# Mutating a minibinder against an Oceanospirillum transcriptional repressor

The target was a transcriptional repressor from Oceanospirillum.

Target sequence: MSNLVDSPTAHSAQIAETLAYAKTRCQTLGVKLTAKRQKVLQVLLEANRPLSAYELVDRFQATFGTPLPAMSAYRMLTLLLDNGFVHKLETTNQFLPCRHICCEHQHEPPQFLICDSCHQVKELSIGQQTLTELNNSIEKSGFILVRKQLELHGLCQQCQDAAL

Starting binder sequence: GLLGMSFDEFAARLFREVAQSSRPHAVGDRYRRAGRRMKGVSLQQLDDLFAELIKEFPNADDDDDDDQ

Predicted structure:
Amino acid sequence: MSNLVDSPTAHSAQIAETLAYAKTRCQTLGVKLTAKRQKVLQVLLEANRPLSAYELVDRFQATFGTPLPAMSAYRMLTLLLDNGFVHKLETTNQFLPCRHICCEHQHEPPQFLICDSCHQVKELSIGQQTLTELNNSIEKSGFILVRKQLELHGLCQQCQDAAL
Amino acid sequence: GLLGMSFDEFAARLFREVAQSSRPHAVGDRYRRAGRRMKGVSLQQLDDLFAELIKEFPNADDDDDDDQ
């Protein structure tokens, strides 16, 4: 997984590659990745952090010089969510691109680590054995987990170091 | 105006105006701008409202067709 990149040039190249994969995958799924839908995904990829729909609309205007109506933004986000290109953080109502856009498999629900200081988000794959043990503990408490996406808040290493 | 009403009234009016308008995206954008200025209303509440709005009006799309 290389969705966090170290330089602006590598970041731009990775975004272009990701958009090409998304277009090919949409053709296979029978989903139309219109120019506007592709631009929405591009804005999310360029941000390299989660965005609210309000931030998306503002960044779209800043990036392309054309307005994106708010209702169109939400529709395009919903389409991208439904087809696995984008994830929504339920606790903050923010959107970020899926780390696995080019995956051909169904993947398990995403797990997120959110830094409370710098708001960096890391998508984490938790092993099936660990998820099974978590679910067993929850069921023993008399609960059924209805949202399987974990959103875990903490401090990233950089922010831990800065706190010293 | 829109700024002087409760959030529940704001939401109900948005849905009604979108249902009656030949230009639903213009209505949506007007309410987005007004909502950002409402005291006591979070961006999360506005995002949730618009998510509900597009569920109610799934076919109101202005130019999502790529003809080039």

All structures, and every judgement of whether binding rose, fell or held, were computed rather than measured.

(1) Modelling R36L + D47E suggested far poorer binding than for the starting design, which served as the first template. In helix 2 of the binder, Arg36 had lain against target Tyr54 and formed a salt bridge with target Asp58, while Asp47 in helix 3 had hydrogen-bonded to target Tyr74. The variant could not be placed reliably. Leucine cannot form a salt bridge and glutamate may overshoot the hydrogen bond, so either mutation could have been responsible.

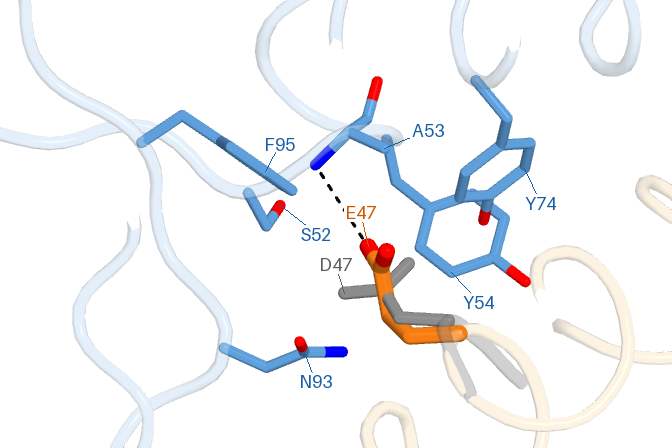
The D47E site, with the old side chain in gray, the new one in orange, and target residues including Tyr54, Tyr74 and Asn93 in blue. Only one of the repeated predictions is pictured each time, with dashes for its possible hydrogen bonds; the text counts only contacts that most of the models share.

(2) As for L53I + D66Q, this binder was predicted to hold the target more loosely than the template did. Binder Leu53 in helix 3 had rested on target Met71, and Asp66 in the acidic tail on target Thr34. No trustworthy pose emerged to show what replaced these contacts. The β-branched isoleucine may have fitted the methionine less well, but the tail lost a charge at the same time.

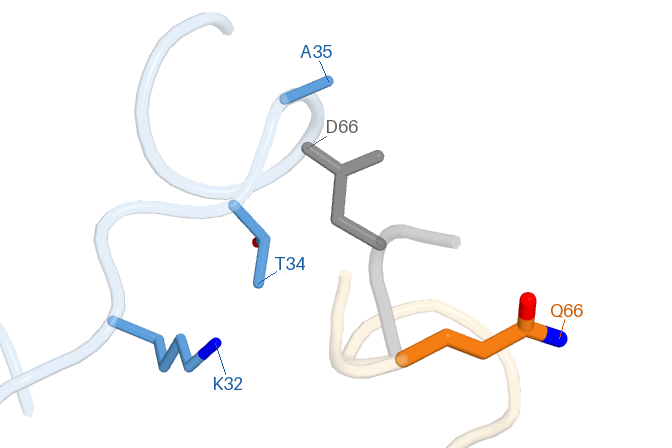
D66Q beside target Lys32, Thr34 and Ala35.

(3) Carrying P24A + R32F, the binder was expected to bind far worse than the template. In helix 2, Pro24 had only grazed target Met71, whereas Arg32 had stretched across target Tyr54, Val57 and Ala70 and hydrogen-bonded to the Tyr54 backbone. Phenylalanine cannot donate that bond, and removing the proline might have altered the start of the helix. With the variant's placement uncertain, neither explanation could be preferred.

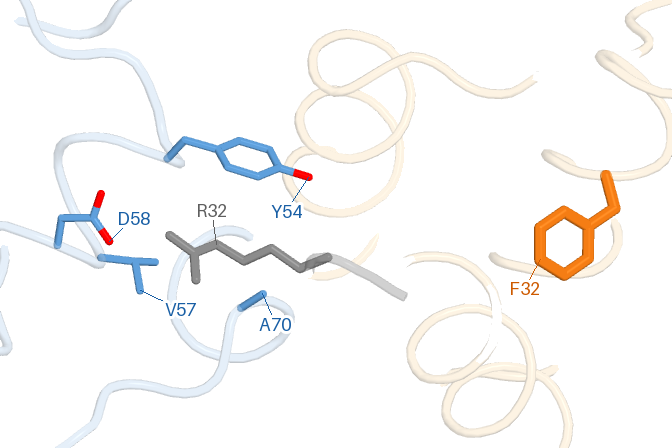
R32F near target Tyr54, Val57, Asp58 and Ala70, with the variant superposed on the template's pose.

(4) Here Q44R was examined, and predicted binding was enhanced. Gln44, in helix 3 of the binder, had leaned on target Asn93. Arginine kept that contact and added a hydrogen bond to the backbone of target Thr91. Its greater reach probably helped, and a positive charge may also suit a target loop that carries Glu90. This variant became the template.

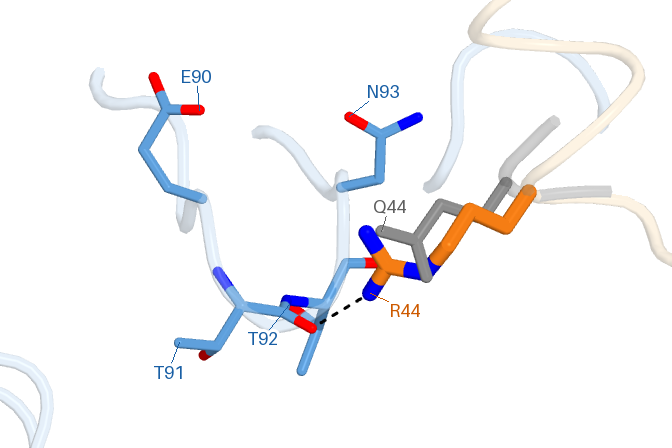
Q44R with target Glu90, Thr91, Thr92 and Asn93.

(5) Once D29L + L46V was introduced, the modelled binder held the target far more loosely. Binder Asp29 in helix 2 had sat against target Pro69 and hydrogen-bonded to the backbone of target Ala70, and Leu46 in helix 3 had touched target Tyr54. The variant had no dependable pose. Leucine has no side-chain acceptor to offer a backbone amide, and valine shortens the reach toward the tyrosine, so both changes plausibly cost something.

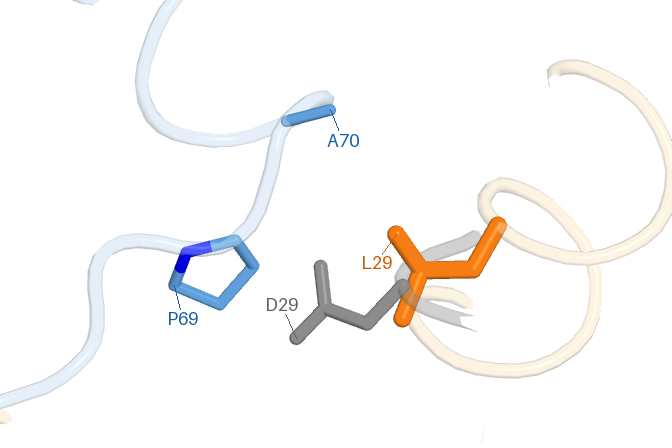
D29L next to target Pro69 and Ala70.

(6) D29E + A51S rendered the binder far less potent in the prediction. Like the aspartate before it, binder Glu29 met target Pro69 and the Ala70 backbone, and position 51 in helix 3 still only brushed target Tyr74. The losses lay nearby: binder His25 left target Met71, and binder Arg32 lost its bond to the backbone of target Tyr54. The longer acid may have nudged helix 2 aside, although a cost from the serine could not be excluded.

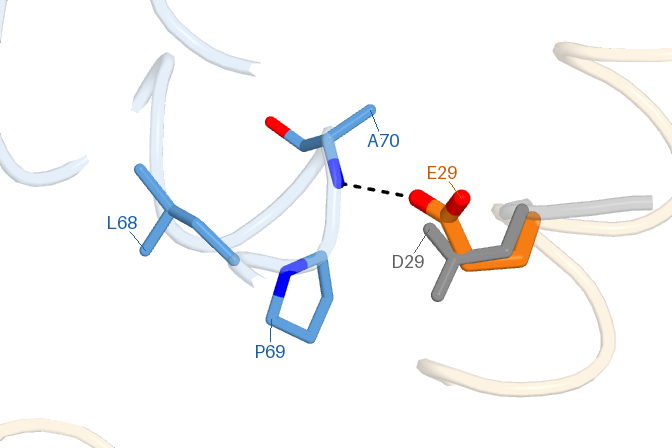
D29E alongside target Leu68, Pro69 and Ala70.

(7) Modelling L43E + D61G suggested better binding. Binder Leu43 in helix 3 had contacted target Tyr54, whereas Glu43 merely skimmed target Asn93, and tail position 61 had no stable contact before or after. Elsewhere, binder Arg32 gave up target Val57 and the Tyr54 backbone for a hydrogen bond to target Tyr74, binder Arg36 gained one to target Tyr54, and binder His25 left target Met71. The mutated residues' own contacts did not explain the gain, which may have come through the rearranged arginines. Both mutations joined Q44R in the template.

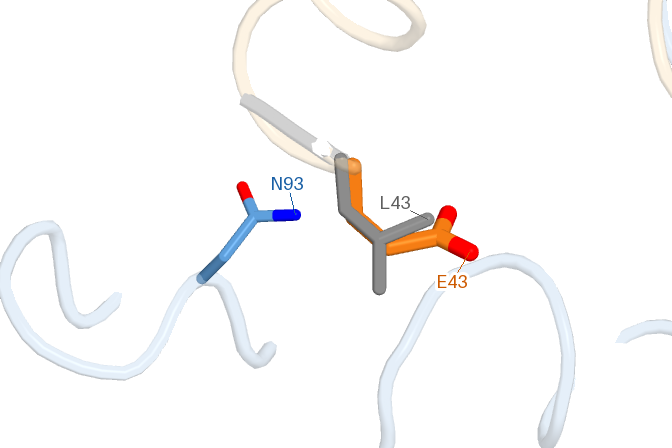
L43E near target Asn93, with the unmutated binder superposed on the variant's pose.

(8) In the case of H25N, the binder was predicted to hold the target far more loosely. His25 in helix 2 had lain against target Pro69, and with asparagine there the complex could not be modelled with confidence. Because this mutation came alone, the loss could be assigned to it. A flat ring is a good partner for proline, and the smaller amide probably could not supply the same surface.

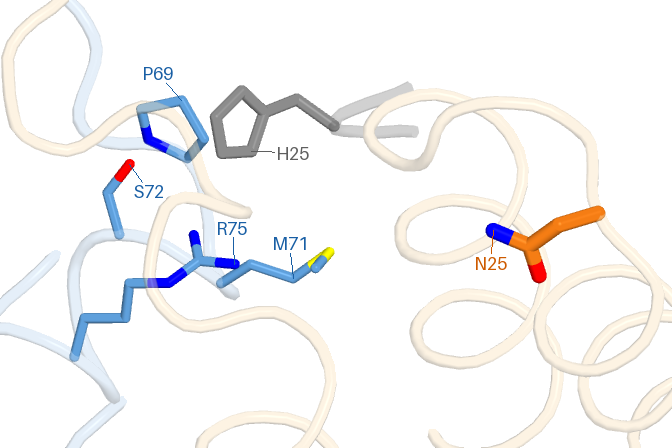
H25N near target Pro69, Met71, Ser72 and Arg75, with the variant superposed on the template's pose.

(9) Carrying D29A + F50I, the binder was computed to bind far worse than the template. Binder Asp29 had engaged target Pro69 and the Ala70 backbone, while Phe50 in helix 3 had nestled against target Met71 and Tyr74. No reliable arrangement was found for the variant. It lacked both a hydrogen-bond acceptor and an aromatic ring, and their contributions could not be separated.

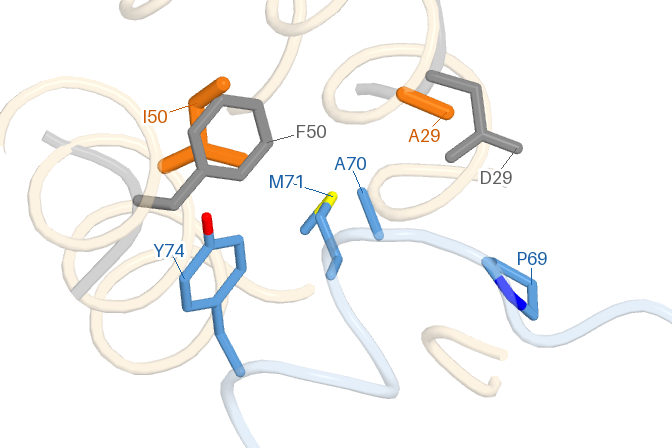
D29A + F50I with target Pro69, Ala70, Met71 and Tyr74, the variant superposed on the template's pose.

(10) Next F50I + D67E was examined, and predicted binding was greatly diminished. Binder Ile50 still reached target Met71 and Tyr74, but Glu67 in the tail did not keep the salt bridge that Asp67 had made with target Lys32. Binder Arg36 also lost its hydrogen bond to target Tyr54. Isoleucine may touch the same neighbours as phenylalanine while filling the space between them less well, though the lost polar contacts could also have mattered.

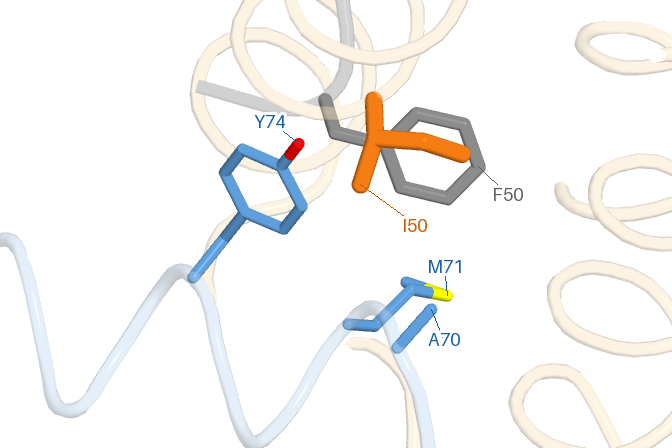
F50I against target Ala70, Met71 and Tyr74.

(11) With R32L in place, the binder was expected to bind about as before. Binder Arg32 had touched target Ala70 and hydrogen-bonded to target Tyr74, while leucine lay against target Tyr54 and Ala70. Binder Asp29 slipped off target Pro69, and binder Arg36 lost its bond to target Tyr54. New nonpolar contact apparently offset these losses, implying that position 32 did not need a charge. The template was left unchanged.

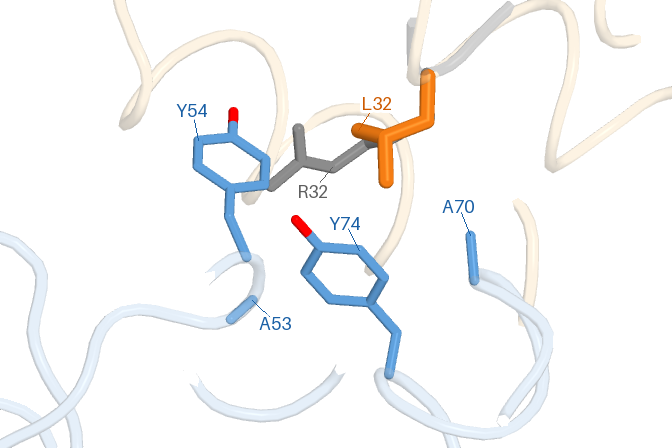
R32L among target Ala53, Tyr54, Ala70 and Tyr74.

(12) I54Q + D65Y left the binder with far weaker predicted binding. Ile54 in its helix 3 had spanned target Met71, Tyr74 and Arg75, of which glutamine retained only Arg75. In the tail, Asp65 had rested against target Lys36, whereas tyrosine found no lasting partner. A polar amide probably suited the methionine and tyrosine surface poorly, and removing an acid beside a lysine may have added to the cost.

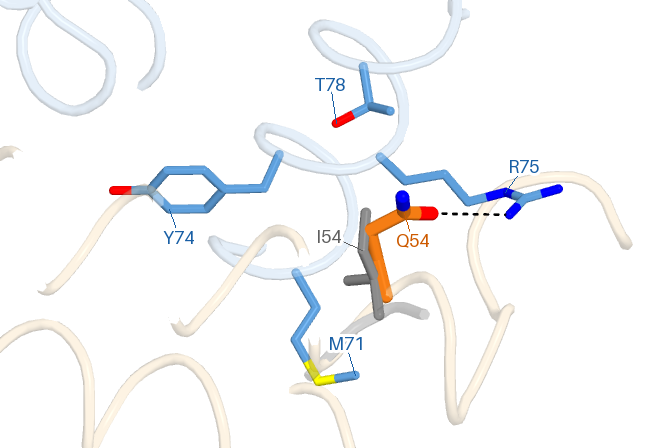
I54Q facing target Met71, Tyr74, Arg75 and Thr78.

(13) Calculations on D29E + R36M suggested poorer binding. Binder Glu29 again preserved the contacts with target Pro69 and Ala70, and binder Met36 stayed against target Tyr54 without the arginine's hydrogen bond. Binder Leu46 picked up contact with that tyrosine, but binder Arg32 lost its bond to target Tyr74. As in variant 6, glutamate at 29 coincided with a lost Arg32 hydrogen bond, hinting that its extra length disturbed the helix, although neither variant isolated it.

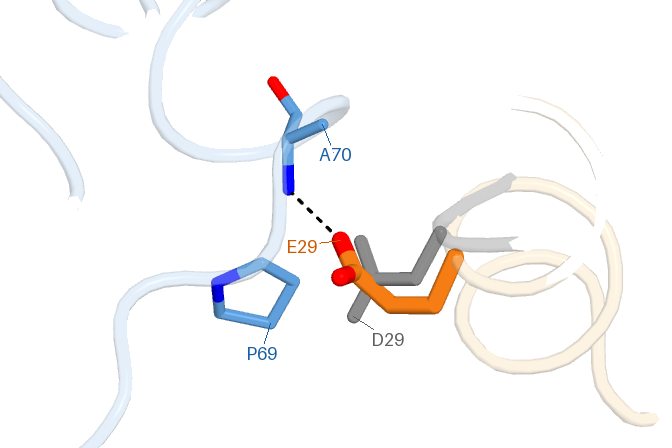
D29E beside target Pro69 and Ala70.

(14) As for R44Y + D65G, the modelled binder held the target far more loosely. In this template binder Arg44 made only glancing contact with target Glu90 and Asn93, and the tyrosine settled on Asn93. Binder Gly65 lost the aspartate's contact with target Lys36. These modest changes hardly accounted for so large a drop, but each mutation removed a charge near an opposite one on the target, so weaker electrostatic attraction was a reasonable guess.

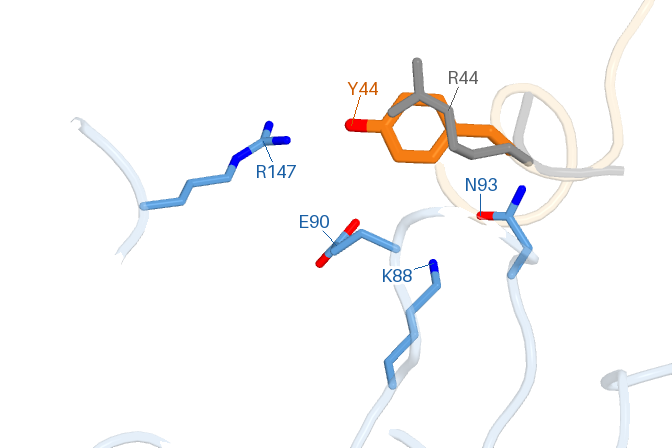
R44Y with target Lys88, Glu90, Asn93 and Arg147.

(15) Carrying R36E + F50L, the binder was predicted to bind far worse than the template. Binder Arg36 had lain along target Tyr54 and hydrogen-bonded to it, and binder Phe50 had covered target Met71 and Tyr74. The variant's pose was too uncertain to interpret. Glutamate may have been repelled by target Asp58, the arginine's partner in the starting design, and leucine offered less surface than the ring it replaced.

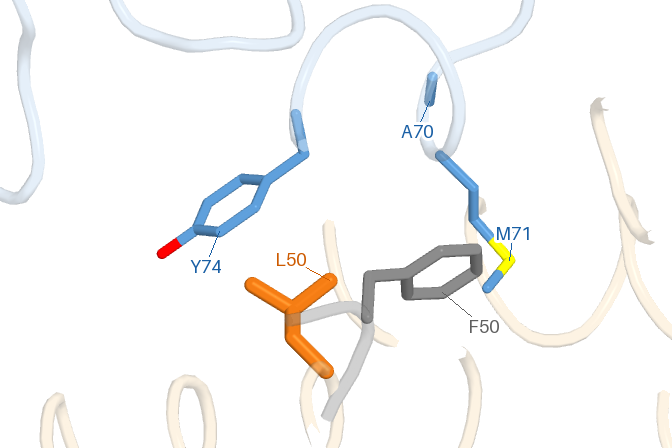
F50L near target Ala70, Met71 and Tyr74.

(16) Here R32Y + A51F was examined, and computed binding was enhanced. Binder Tyr32 kept the arginine's contact with target Ala70 and its hydrogen bond to target Tyr74, while adding packing against target Tyr54 and Tyr74. Binder Ala51 had made no stable contact, but Phe51 reached a hydrophobic patch formed by target Tyr74, Leu77, Leu81 and Phe95. Binder Arg36 traded its hydrogen bond to target Tyr54 for a salt bridge with target Asp58, and binder Leu46 regained Tyr54. Burying more nonpolar surface probably drove the gain, though neither ring could be credited alone. Both mutations entered the template.

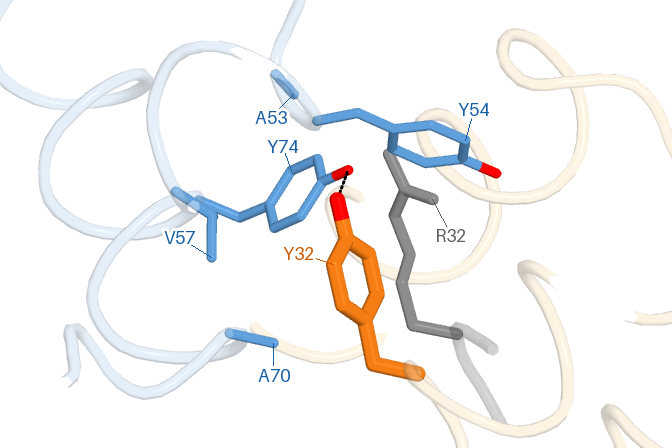
R32Y among target Ala53, Tyr54, Val57, Ala70 and Tyr74.

(17) Once F50W + D66Q was introduced, predicted binding stayed about the same. Binder Trp50 covered target Ala70, Met71 and Tyr74 as phenylalanine had, although binder Phe51 lost target Leu81 and binder Ile54 lost target Thr78. Gln66 in the tail gave up a faint contact with target Thr34. A larger aromatic thus seemed tolerable at 50, and the apparent tolerance of D66Q pointed tentatively to L53I as the liability in variant 2. Neither mutation was kept.

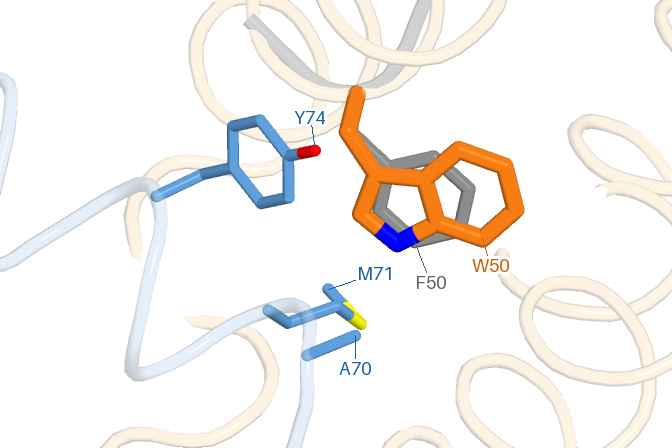
F50W against target Ala70, Met71 and Tyr74.

(18) D67V rendered the modelled binder neither clearly more nor less potent. Binder Asp67 had only brushed target Lys32 and Thr34 in this template, and valine made no persistent contact. The end of the tail apparently contributed little, which made F50I the likelier cause of the loss in variant 10, although Asp67 had formed a salt bridge in that earlier template. The mutation was not carried forward.

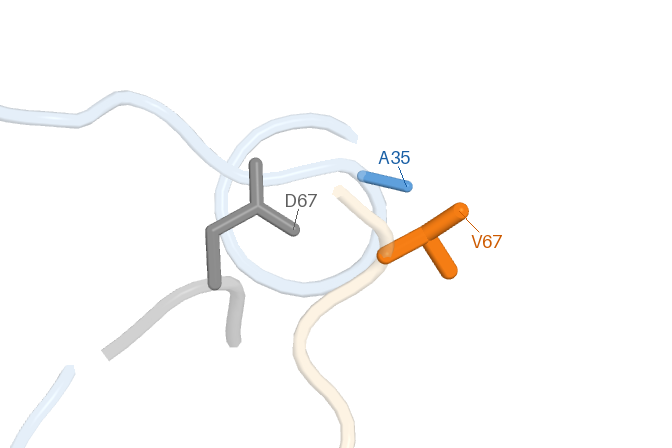
D67V near target Ala35, with the unmutated binder superposed on the variant's pose.

The best design overall was variant 16, which carried R32Y + L43E + Q44R + A51F + D61G. It was predicted to bind far better than the starting design, and its interface was modelled with confidence.

Final binder sequence: GLLGMSFDEFAARLFREVAQSSRPHAVGDRYYRAGRRMKGVSERQLDDLFFELIKEFPNAGDDDDDDQ

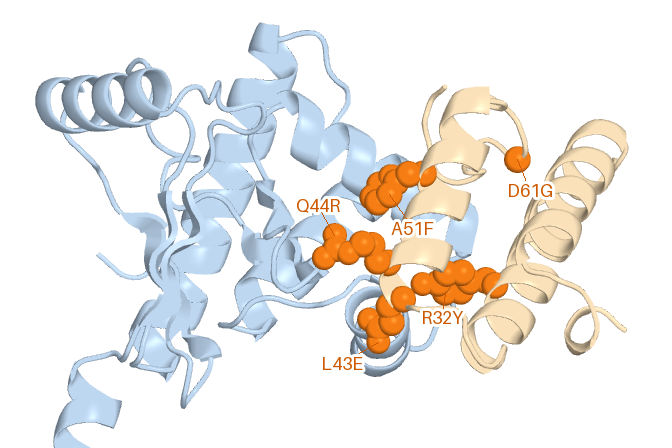
The whole final complex, with the target in pale blue, the binder in pale orange and the side chains that differ from the start as orange spheres.

The predictions favored a binder that covered target Tyr54, Met71 and Tyr74 with large hydrophobic side chains. On binder helix 3 this meant Leu46, an aromatic ring at 50, and aliphatic Leu53 and Ile54, with Phe51 extending the contact to target Leu77, Leu81 and Phe95. On helix 2, tyrosine at 32 combined packing with a hydrogen bond, although arginine and leucine had also been workable there.

Around this core, the favored binder kept His25 against target Pro69, the short Asp29 at the backbone of target Ala70, and Asp47 bonded to target Tyr74 and Asn93. Binder arginines at 36 and 44 paired with target Asp58 and Glu90, respectively. Glu43 and Gly61 of the binder were favored as a pair, perhaps indirectly, while tail positions 66 and 67 appeared permissive.

The clearest thing to avoid was asparagine at binder position 25. On the less certain evidence of paired mutations, the predictions also disfavored replacing binder Asp29, Arg36 or Asp65, putting isoleucine or leucine at 50, making 54 polar, and combining phenylalanine at 32 with the loss of Pro24.